Mutating a minibinder against a JAB domain protein

The target is a JAB domain-containing protein from Actinomycetes, or possibly one domain of it: MSHAITMTAAAWDTIRQEVSAVADGAETGGILLGHDLGDTLHVTIAGDPGPNAKRTPDRFLRDRDHAEQLAAQAWEKDRAQWVGEWHTHPATPPVPSPIDLTSYARHLHDPDLNFDRFVSVIIGRDGDNQTGVAGWIITDGAATLVPLRIGELQ

The starting binder has 83 residues: MKKKKYKRLIVIVIYGKDGTITLLFDFAKPDNYEEVLKELLKEVNEDKDYDNYEYIDVFVWNADPDTEEVELKYVESKTIKIN

Predicted complex (target, then binder):
Amino acid sequence: MSHAITMTAAAWDTIRQEVSAVADGAETGGILLGHDLGDTLHVTIAGDPGPNAKRTPDRFLRDRDHAEQLAAQAWEKDRAQWVGEWHTHPATPPVPSPIDLTSYARHLHDPDLNFDRFVSVIIGRDGDNQTGVAGWIITDGAATLVPLRIGELQ
Amino acid sequence: MKKKKYKRLIVIVIYGKDGTITLLFDFAKPDNYEEVLKELLKEVNEDKDYDNYEYIDVFVWNADPDTEEVELKYVESKTIKIN
Repeated sequence: MSHAITMTAAAWDTIRQEVSAVADGAETGGILLGHDLGDTLHVTIAGDPGPNAKRTPDRFLRDRDHAEQLAAQAWEKDRAQWVGEWHTHPATPPVPSPIDLTSYARHLHDPDLNFDRFVSVIIGRDGDNQTGVAGWIITDGAATLVPLRIGELQ
Repeated sequence: MKKKKYKRLIVIVIYGKDGTITLLFDFAKPDNYEEVLKELLKEVNEDKDYDNYEYIDVFVWNADPDTEEVELKYVESKTIKIN
């Protein structure tokens, strides 16, 4: 059903700051919190990776305790829900990898998470020395590239 | 876990003429993955948006979907021109 992802400037600033702080060639990332508005998945908060995230050049595994704390704080503040994740591809395009797809399947089939869809925002390479950003709606068996609009909704 | 059962991760990347991209993906048993791939390709061929599809890439990997420390091994790939 959703046709677009929107993200506040504040959430994007968190992502930008984390990406700029990382120089070791490993993926970084975090959870995305916000609201499913039907035609739009609206992101208001992007999480940092936390101290116990596992990061390699082709893999990001979130710090689960850190992510849970961020989600609880967001819920208490404005009822923001866990709507997805973001991560980087330091050397590859912003397209889900086989590792990403396997993780998506595991999350969609986890009975404790109760996702029927979620957001994946990937920051990767778009040609020589260029950064590309892509937003994906993940459903069972599919990842679909959709418009990602940053800063349009305040 | 004393026994691991590897599966085939099948990925079809659909590139549309309008710049759209959709990844279809599924897991199948190693001895049955070609039939699952045929079923996915049939879905592509019967999709109402088929006339927009320019080409697809097909990838098959060995994967273990039951662990967070996924080990992937390449099996095969090909590109299919559509329109």

The site combines a target helix, bearing Pro98, Leu101 and Thr102, with strands bearing Trp136 and Ala142 to Leu145. The binder's second strand lies alongside, its Ile21, Leu23 and Phe25 making backbone hydrogen bonds to target Leu145, Ala143 and Gly141 respectively. Its other strands and a loop meet the helix. All structures and binding effects here are model predictions, and experiments might show something different. Mutations are always in the binder, and each variant is built on and compared with the running best, initially the starting design.

1. Problem: What does Leu23His + Phe25Met + Glu68Leu + Val70Ser do? Solution: It is predicted to be very damaging, and no reliable complex emerges. Binder Leu23 normally rests against target Val95, Pro96, Leu101 and Trp136, a greasy patch that probably suits polar histidine poorly. The variant also removes the Phe25 ring and the charge that pairs Glu68 with target Arg64, so the blame cannot be apportioned.

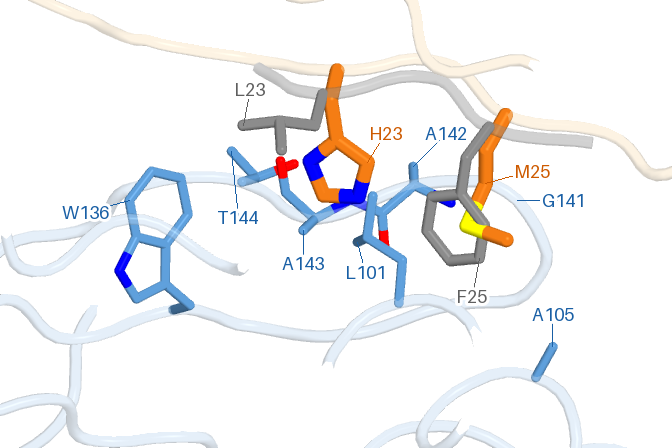
Leu23His + Phe25Met is overlaid on the earlier pose, with old side chains gray, new ones orange and target residues, including Leu101 and Trp136, blue. In every panel, a dashed line is a polar contact in that particular model; the text counts only contacts that most of the models share.

2. Problem: How does Leu9Phe + Gly19Lys + Thr22Tyr + Phe25Ser fare? Solution: It ranks far lower, with no dependable placement on the target. Serine is too small and polar to cover target Leu101, Gly141 and Ala142 as Phe25 does. That is a plausible cause, though replacing Leu9 with a ring could also crowd target Pro98.

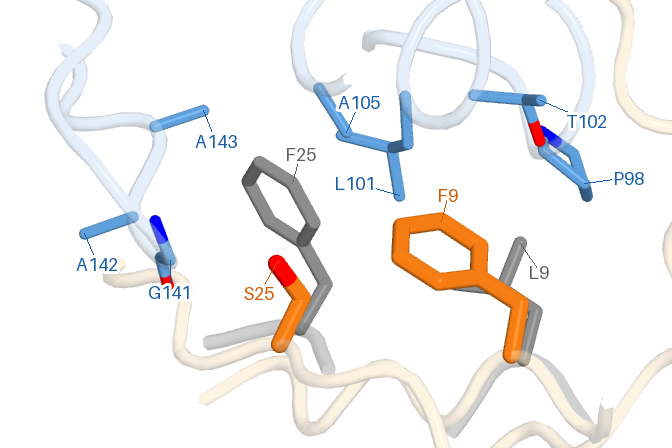
Phe25Ser + Leu9Phe is overlaid on the earlier pose near target Pro98, Leu101 and Ala142.

3. Problem: What follows from Phe27Tyr + Glu68Pro? Solution: Predicted binding is weaker. Where Phe27 packs against target Thr102, tyrosine hydrogen-bonds to it and leans on target Ala105. Pro68 meets target Arg106 but gives up the salt bridge to target Arg64. A new hydrogen bond need not be a net gain, since its partners must first shed water.

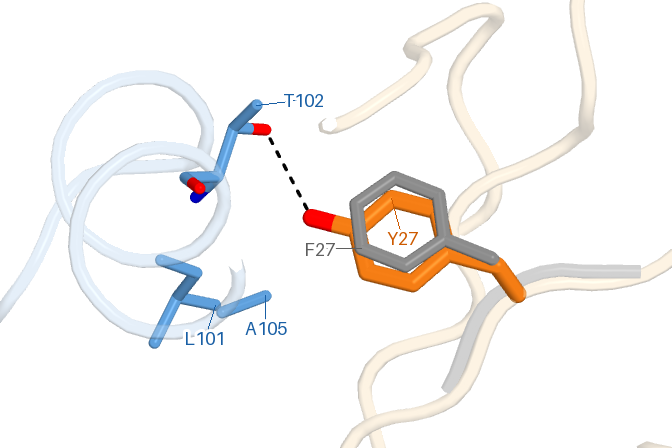
Phe27Tyr is shown with target Leu101, Thr102 and Ala105.

4. Problem: Where does Ile21Val + Phe25Leu + Glu69Leu + Leu72Phe rank? Solution: It scores far below the running best, and its binding mode is uncertain. Three nonpolar contacts change shape at once, and Glu69 loses the charge it offers target Lys54. Simply keeping the interface hydrophobic appears insufficient.

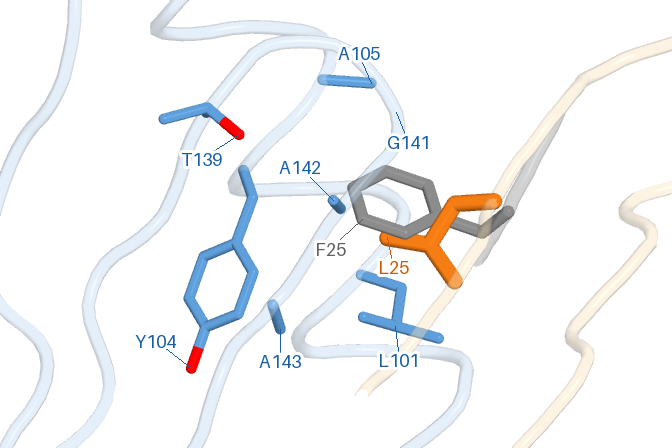
Phe25Leu is overlaid on the earlier pose near target Leu101, Tyr104 and Gly141.

5. Problem: What is the effect of Phe25Met + Glu69Ala? Solution: Predicted affinity decreases sharply, leaving no trustworthy model of the complex. Flexible methionine may be a poor substitute for a flat ring against target Leu101. Alanine also forfeits the salt bridge to target Lys54, and this pair does not separate the two costs.

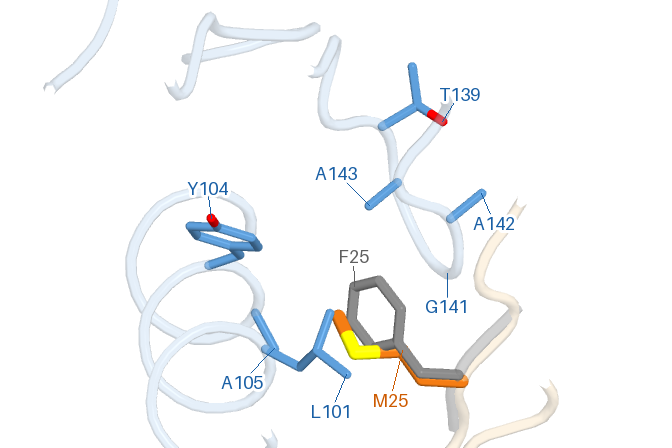
Phe25Met is shown with target Leu101, Gly141 and Ala142.

6. Problem: How does Thr22Ile + Asn45Tyr compare? Solution: It is predicted to be advantageous and becomes the running best, so both mutations carry forward. Binder residue 22 only grazes target Ala143 and Thr144 before and after, while residue 45, in the binder's helix, has no lasting target contact. The contacts do not explain the gain, although isoleucine generally suits a strand.

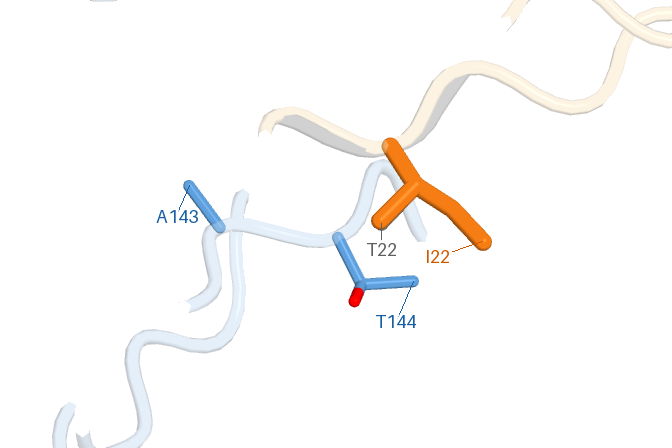
Thr22Ile is shown beside target Ala143 and Thr144.

7. Problem: What happens with Val58Ile + Thr67Asp? Solution: The pair is predicted to be tolerated, ranking about level, and is not kept. Binder residue 58, on the third strand, makes no steady target contact in either form. Asp67 loses the backbone hydrogen bond from Thr67 to target Arg106, suggesting that this loop contact contributes little.

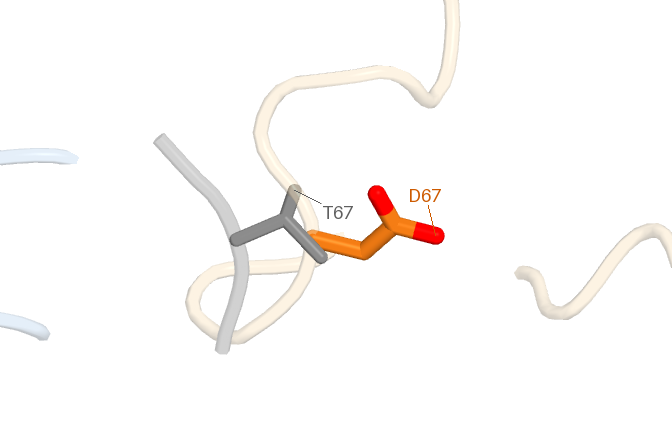
Thr67Asp is shown with no target residue near enough to draw.

8. Problem: What comes of Ile21Val + Glu69Trp? Solution: Predicted binding is about the same, and the running best stands. Valine preserves the packing on target Trp136 and Leu145 and the backbone bond. Glu69, which by now only brushes target Arg59, gives way to a ring lying across target Lys54, Thr56, Arg59 and Leu61. Binder Glu68 and Val70 gain contacts too, so a busier loop interface apparently adds little.

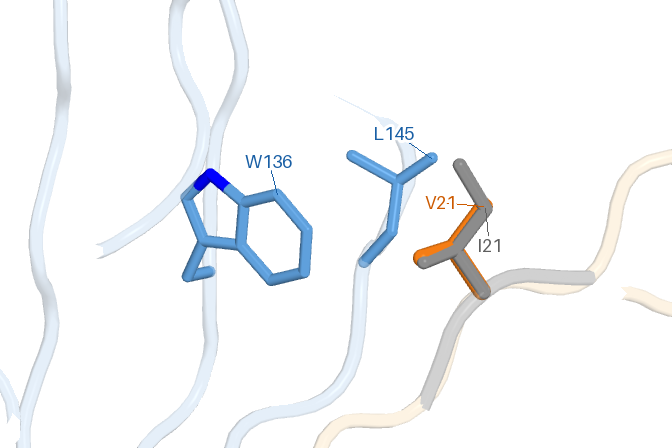
Ile21Val is shown against target Trp136 and Leu145.

9. Problem: How does Leu23Ile + Phe25Tyr + Phe27Leu + Asp64Tyr perform? Solution: It ranks far lower. Ile23 loses leucine's contact with target Val95, and Leu27 just skims target Ala105, whereas Phe27 covers both that residue and target Thr102. Tyr25 keeps the ring's contacts and adds a hydrogen bond to the backbone of target Thr139, while Tyr64 makes no steady contact. Thinner packing may explain the drop, but a cost from burying the Tyr25 hydroxyl is also possible.

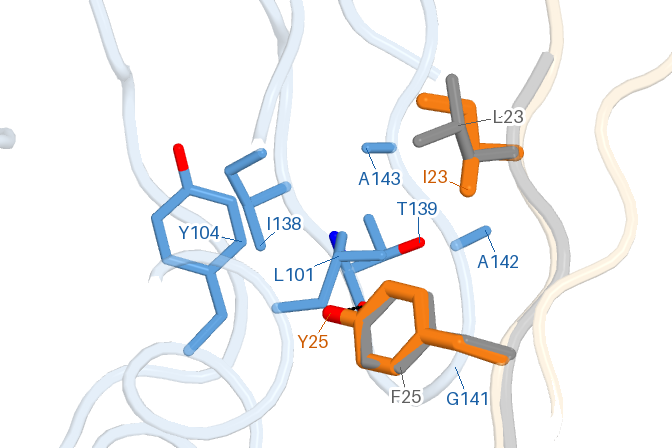
Phe25Tyr + Leu23Ile is shown with target Leu101, Thr139 and Gly141.

10. Problem: What does Phe25Trp + Trp61Tyr + Thr67Asp + Val70Tyr do? Solution: It scores about level with the running best and is not adopted. Trp25 retains phenylalanine's contacts and also reaches target Tyr104 and Ala143, while Tyr61 still sits on target Pro98. Binder residues 67 and 70 lose touch with the target. A larger aromatic ring seems to fit at position 25, though gains and losses could be cancelling.

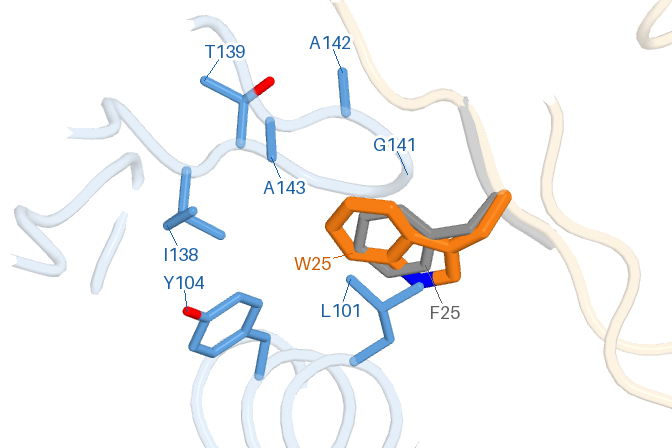
Phe25Trp is shown with target Leu101, Tyr104 and Ala143.

11. Problem: What results from Leu24Ile + Phe25Leu? Solution: Predicted binding is much weaker. Binder residue 24 is marginal to the interface either way. Leu25 keeps the backbone bond to target Gly141 but no longer packs against target Ala142, and binder Phe27 slips off target Ala105. The missing ring is the likelier cause, as leucine offers less flat surface.

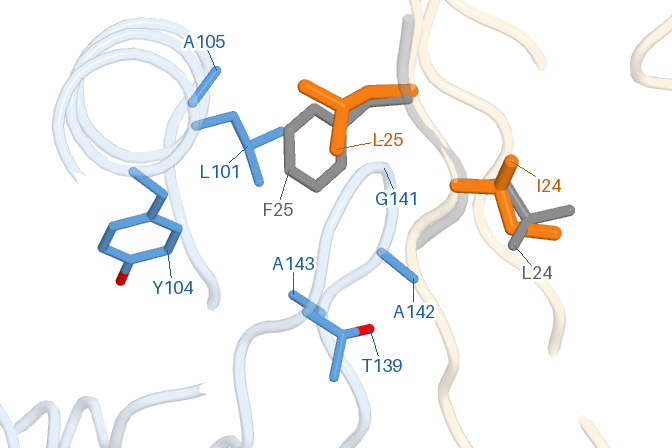
Phe25Leu + Leu24Ile is shown with target Leu101, Ala105 and Ala142.

12. Problem: How does Leu23Tyr + Phe25Lys fare? Solution: The pair is predicted to be severely damaging, and the binder cannot be placed with confidence. Both original side chains lie on target Leu101. Tyrosine may be too bulky for the space beside target Trp136, and lysine would bring a charge into nonpolar surroundings.

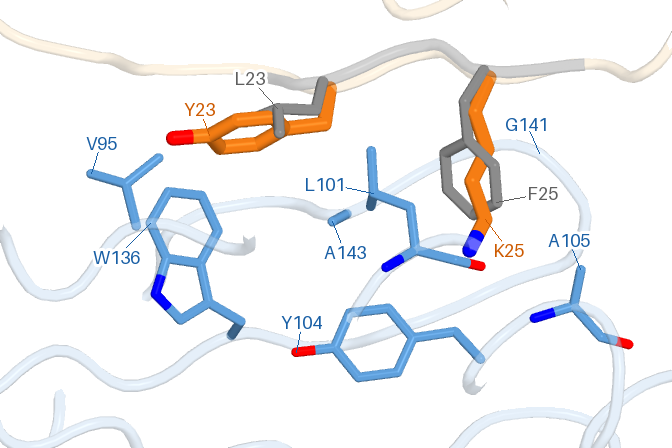
Leu23Tyr + Phe25Lys is overlaid on the earlier pose near target Val95, Leu101 and Trp136.

13. Problem: Where does Ile22Met + Leu23Met + Phe27Tyr + Leu72Met land? Solution: It scores below the running best. The methionines preserve the earlier contacts, with Met23 adding packing on target Ala143, and Tyr27 again hydrogen-bonds to target Thr102. The contacts offer no clear cause. Ordering flexible methionines may carry a cost, and both variants containing Phe27Tyr rank lower, though neither isolates it.

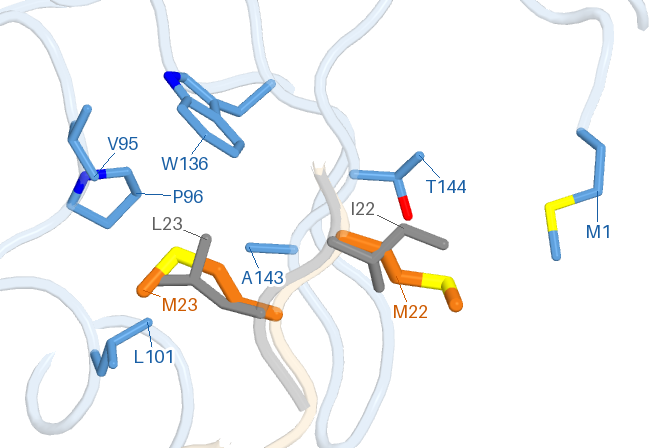
Leu23Met + Ile22Met is shown with target Val95, Trp136 and Ala143.

14. Problem: What is the effect of Met1Leu + Glu39Gln + Trp61Tyr + Leu72Pro? Solution: Predicted affinity increases, and all four mutations enter the running best. Binder residues 1 and 39 have no steady target contact. Tyr61 stays on target Pro98, and Pro72 on target Pro98 and Ile99, while binder Glu71 comes near the like charge of target Asp58. These contacts do not account for the gain. Proline may stiffen the loop helpfully, but no single mutation can be credited.

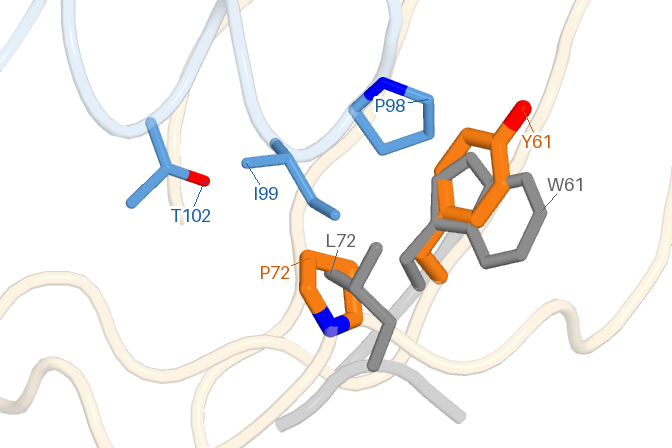
Leu72Pro + Trp61Tyr is shown with target Pro98, Ile99 and Thr102.

15. Problem: What happens with Ile21Val + Leu24Ile + Pro65Ser + Pro72Gln? Solution: The set is predicted to be tolerated, with no real change in rank, and is left behind. Val21 again holds isoleucine's contacts, and Ser65 loses only a glancing touch. Gln72 keeps target Ile99 but releases target Pro98, while binder Val70 packs on both and the like-charge pairing disappears, perhaps compensating. Tolerance of Leu24Ile here points further to Phe25Leu as the trouble in variant 11.

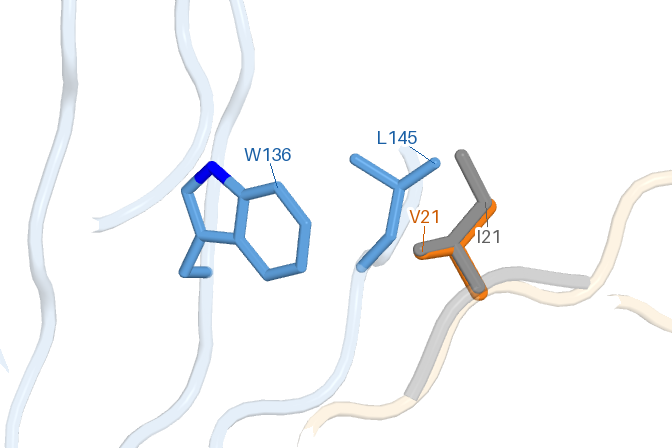
Ile21Val is shown beside target Trp136 and Leu145.

16. Problem: How does Leu9Ala + Leu24Tyr compare? Solution: Predicted affinity decreases steeply. Leu9, on the binder's first strand, covers target Pro98 and Leu101, and alanine reaches neither. Binder Leu23 also loses target Val95. Tyr24 gains packing on target Ala142, which probably cannot make up for a gap in the hydrophobic centre.

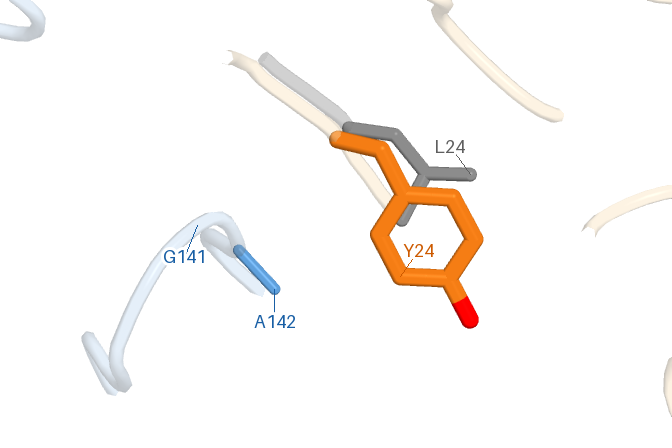
Leu24Tyr is shown with target Gly141 and Ala142.

17. Problem: What follows from Phe25Gln + Tyr61Trp? Solution: It ranks far lower and yields no convincing bound structure. Tryptophan at binder position 61 sits on target Pro98 in earlier designs, so suspicion falls mainly on the polar glutamine replacing the ring against target Leu101.

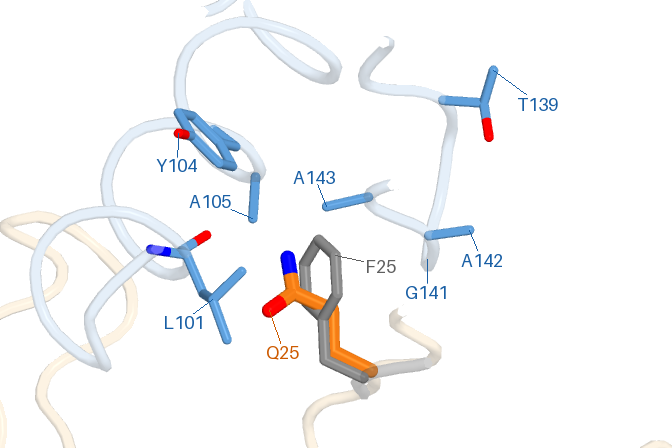
Phe25Gln is overlaid on the earlier pose near target Leu101, Gly141 and Ala142.

The overall best is variant 14, carrying Met1Leu + Thr22Ile + Glu39Gln + Asn45Tyr + Trp61Tyr + Leu72Pro. It ranks far higher than the start, and its interface is predicted with confidence.

Its sequence is: LKKKKYKRLIVIVIYGKDGTIILLFDFAKPDNYEEVLKQLLKEVYEDKDYDNYEYIDVFVYNADPDTEEVEPKYVESKTIKIN

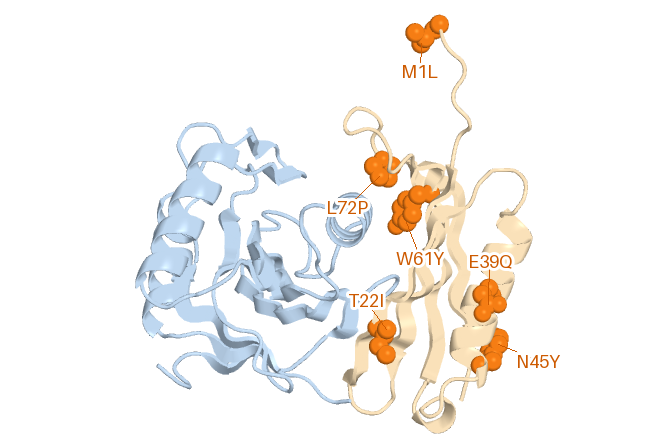
The final complex is shown with the target pale blue, the binder pale orange and side chains that differ from the start as orange spheres.

What does this target want from a binder? The predictions favor a strand that bonds to the backbone of target Gly141, Ala143 and Leu145 while laying well-fitted nonpolar side chains around target Leu101 and Trp136. On the binder, that means isoleucine or valine at 21, leucine at 23 and phenylalanine at 25, where tryptophan is the only replacement seen without a large drop. Binder Leu9, Val11 and Phe27 cover the target helix, helped at target Pro98 by an aromatic residue at 61 and, in the best design, proline at 72.

The predictions disfavor non-aromatic residues at 25 and, less certainly, shrinking Leu9 or replacing Leu23 or Phe27, all judged from combined mutations. The binder's loop from 65 to 72 is more forgiving, but extra contacts there bring no assured benefit. Both predicted gains come with the central hydrophobic residues left intact and the changes made around them.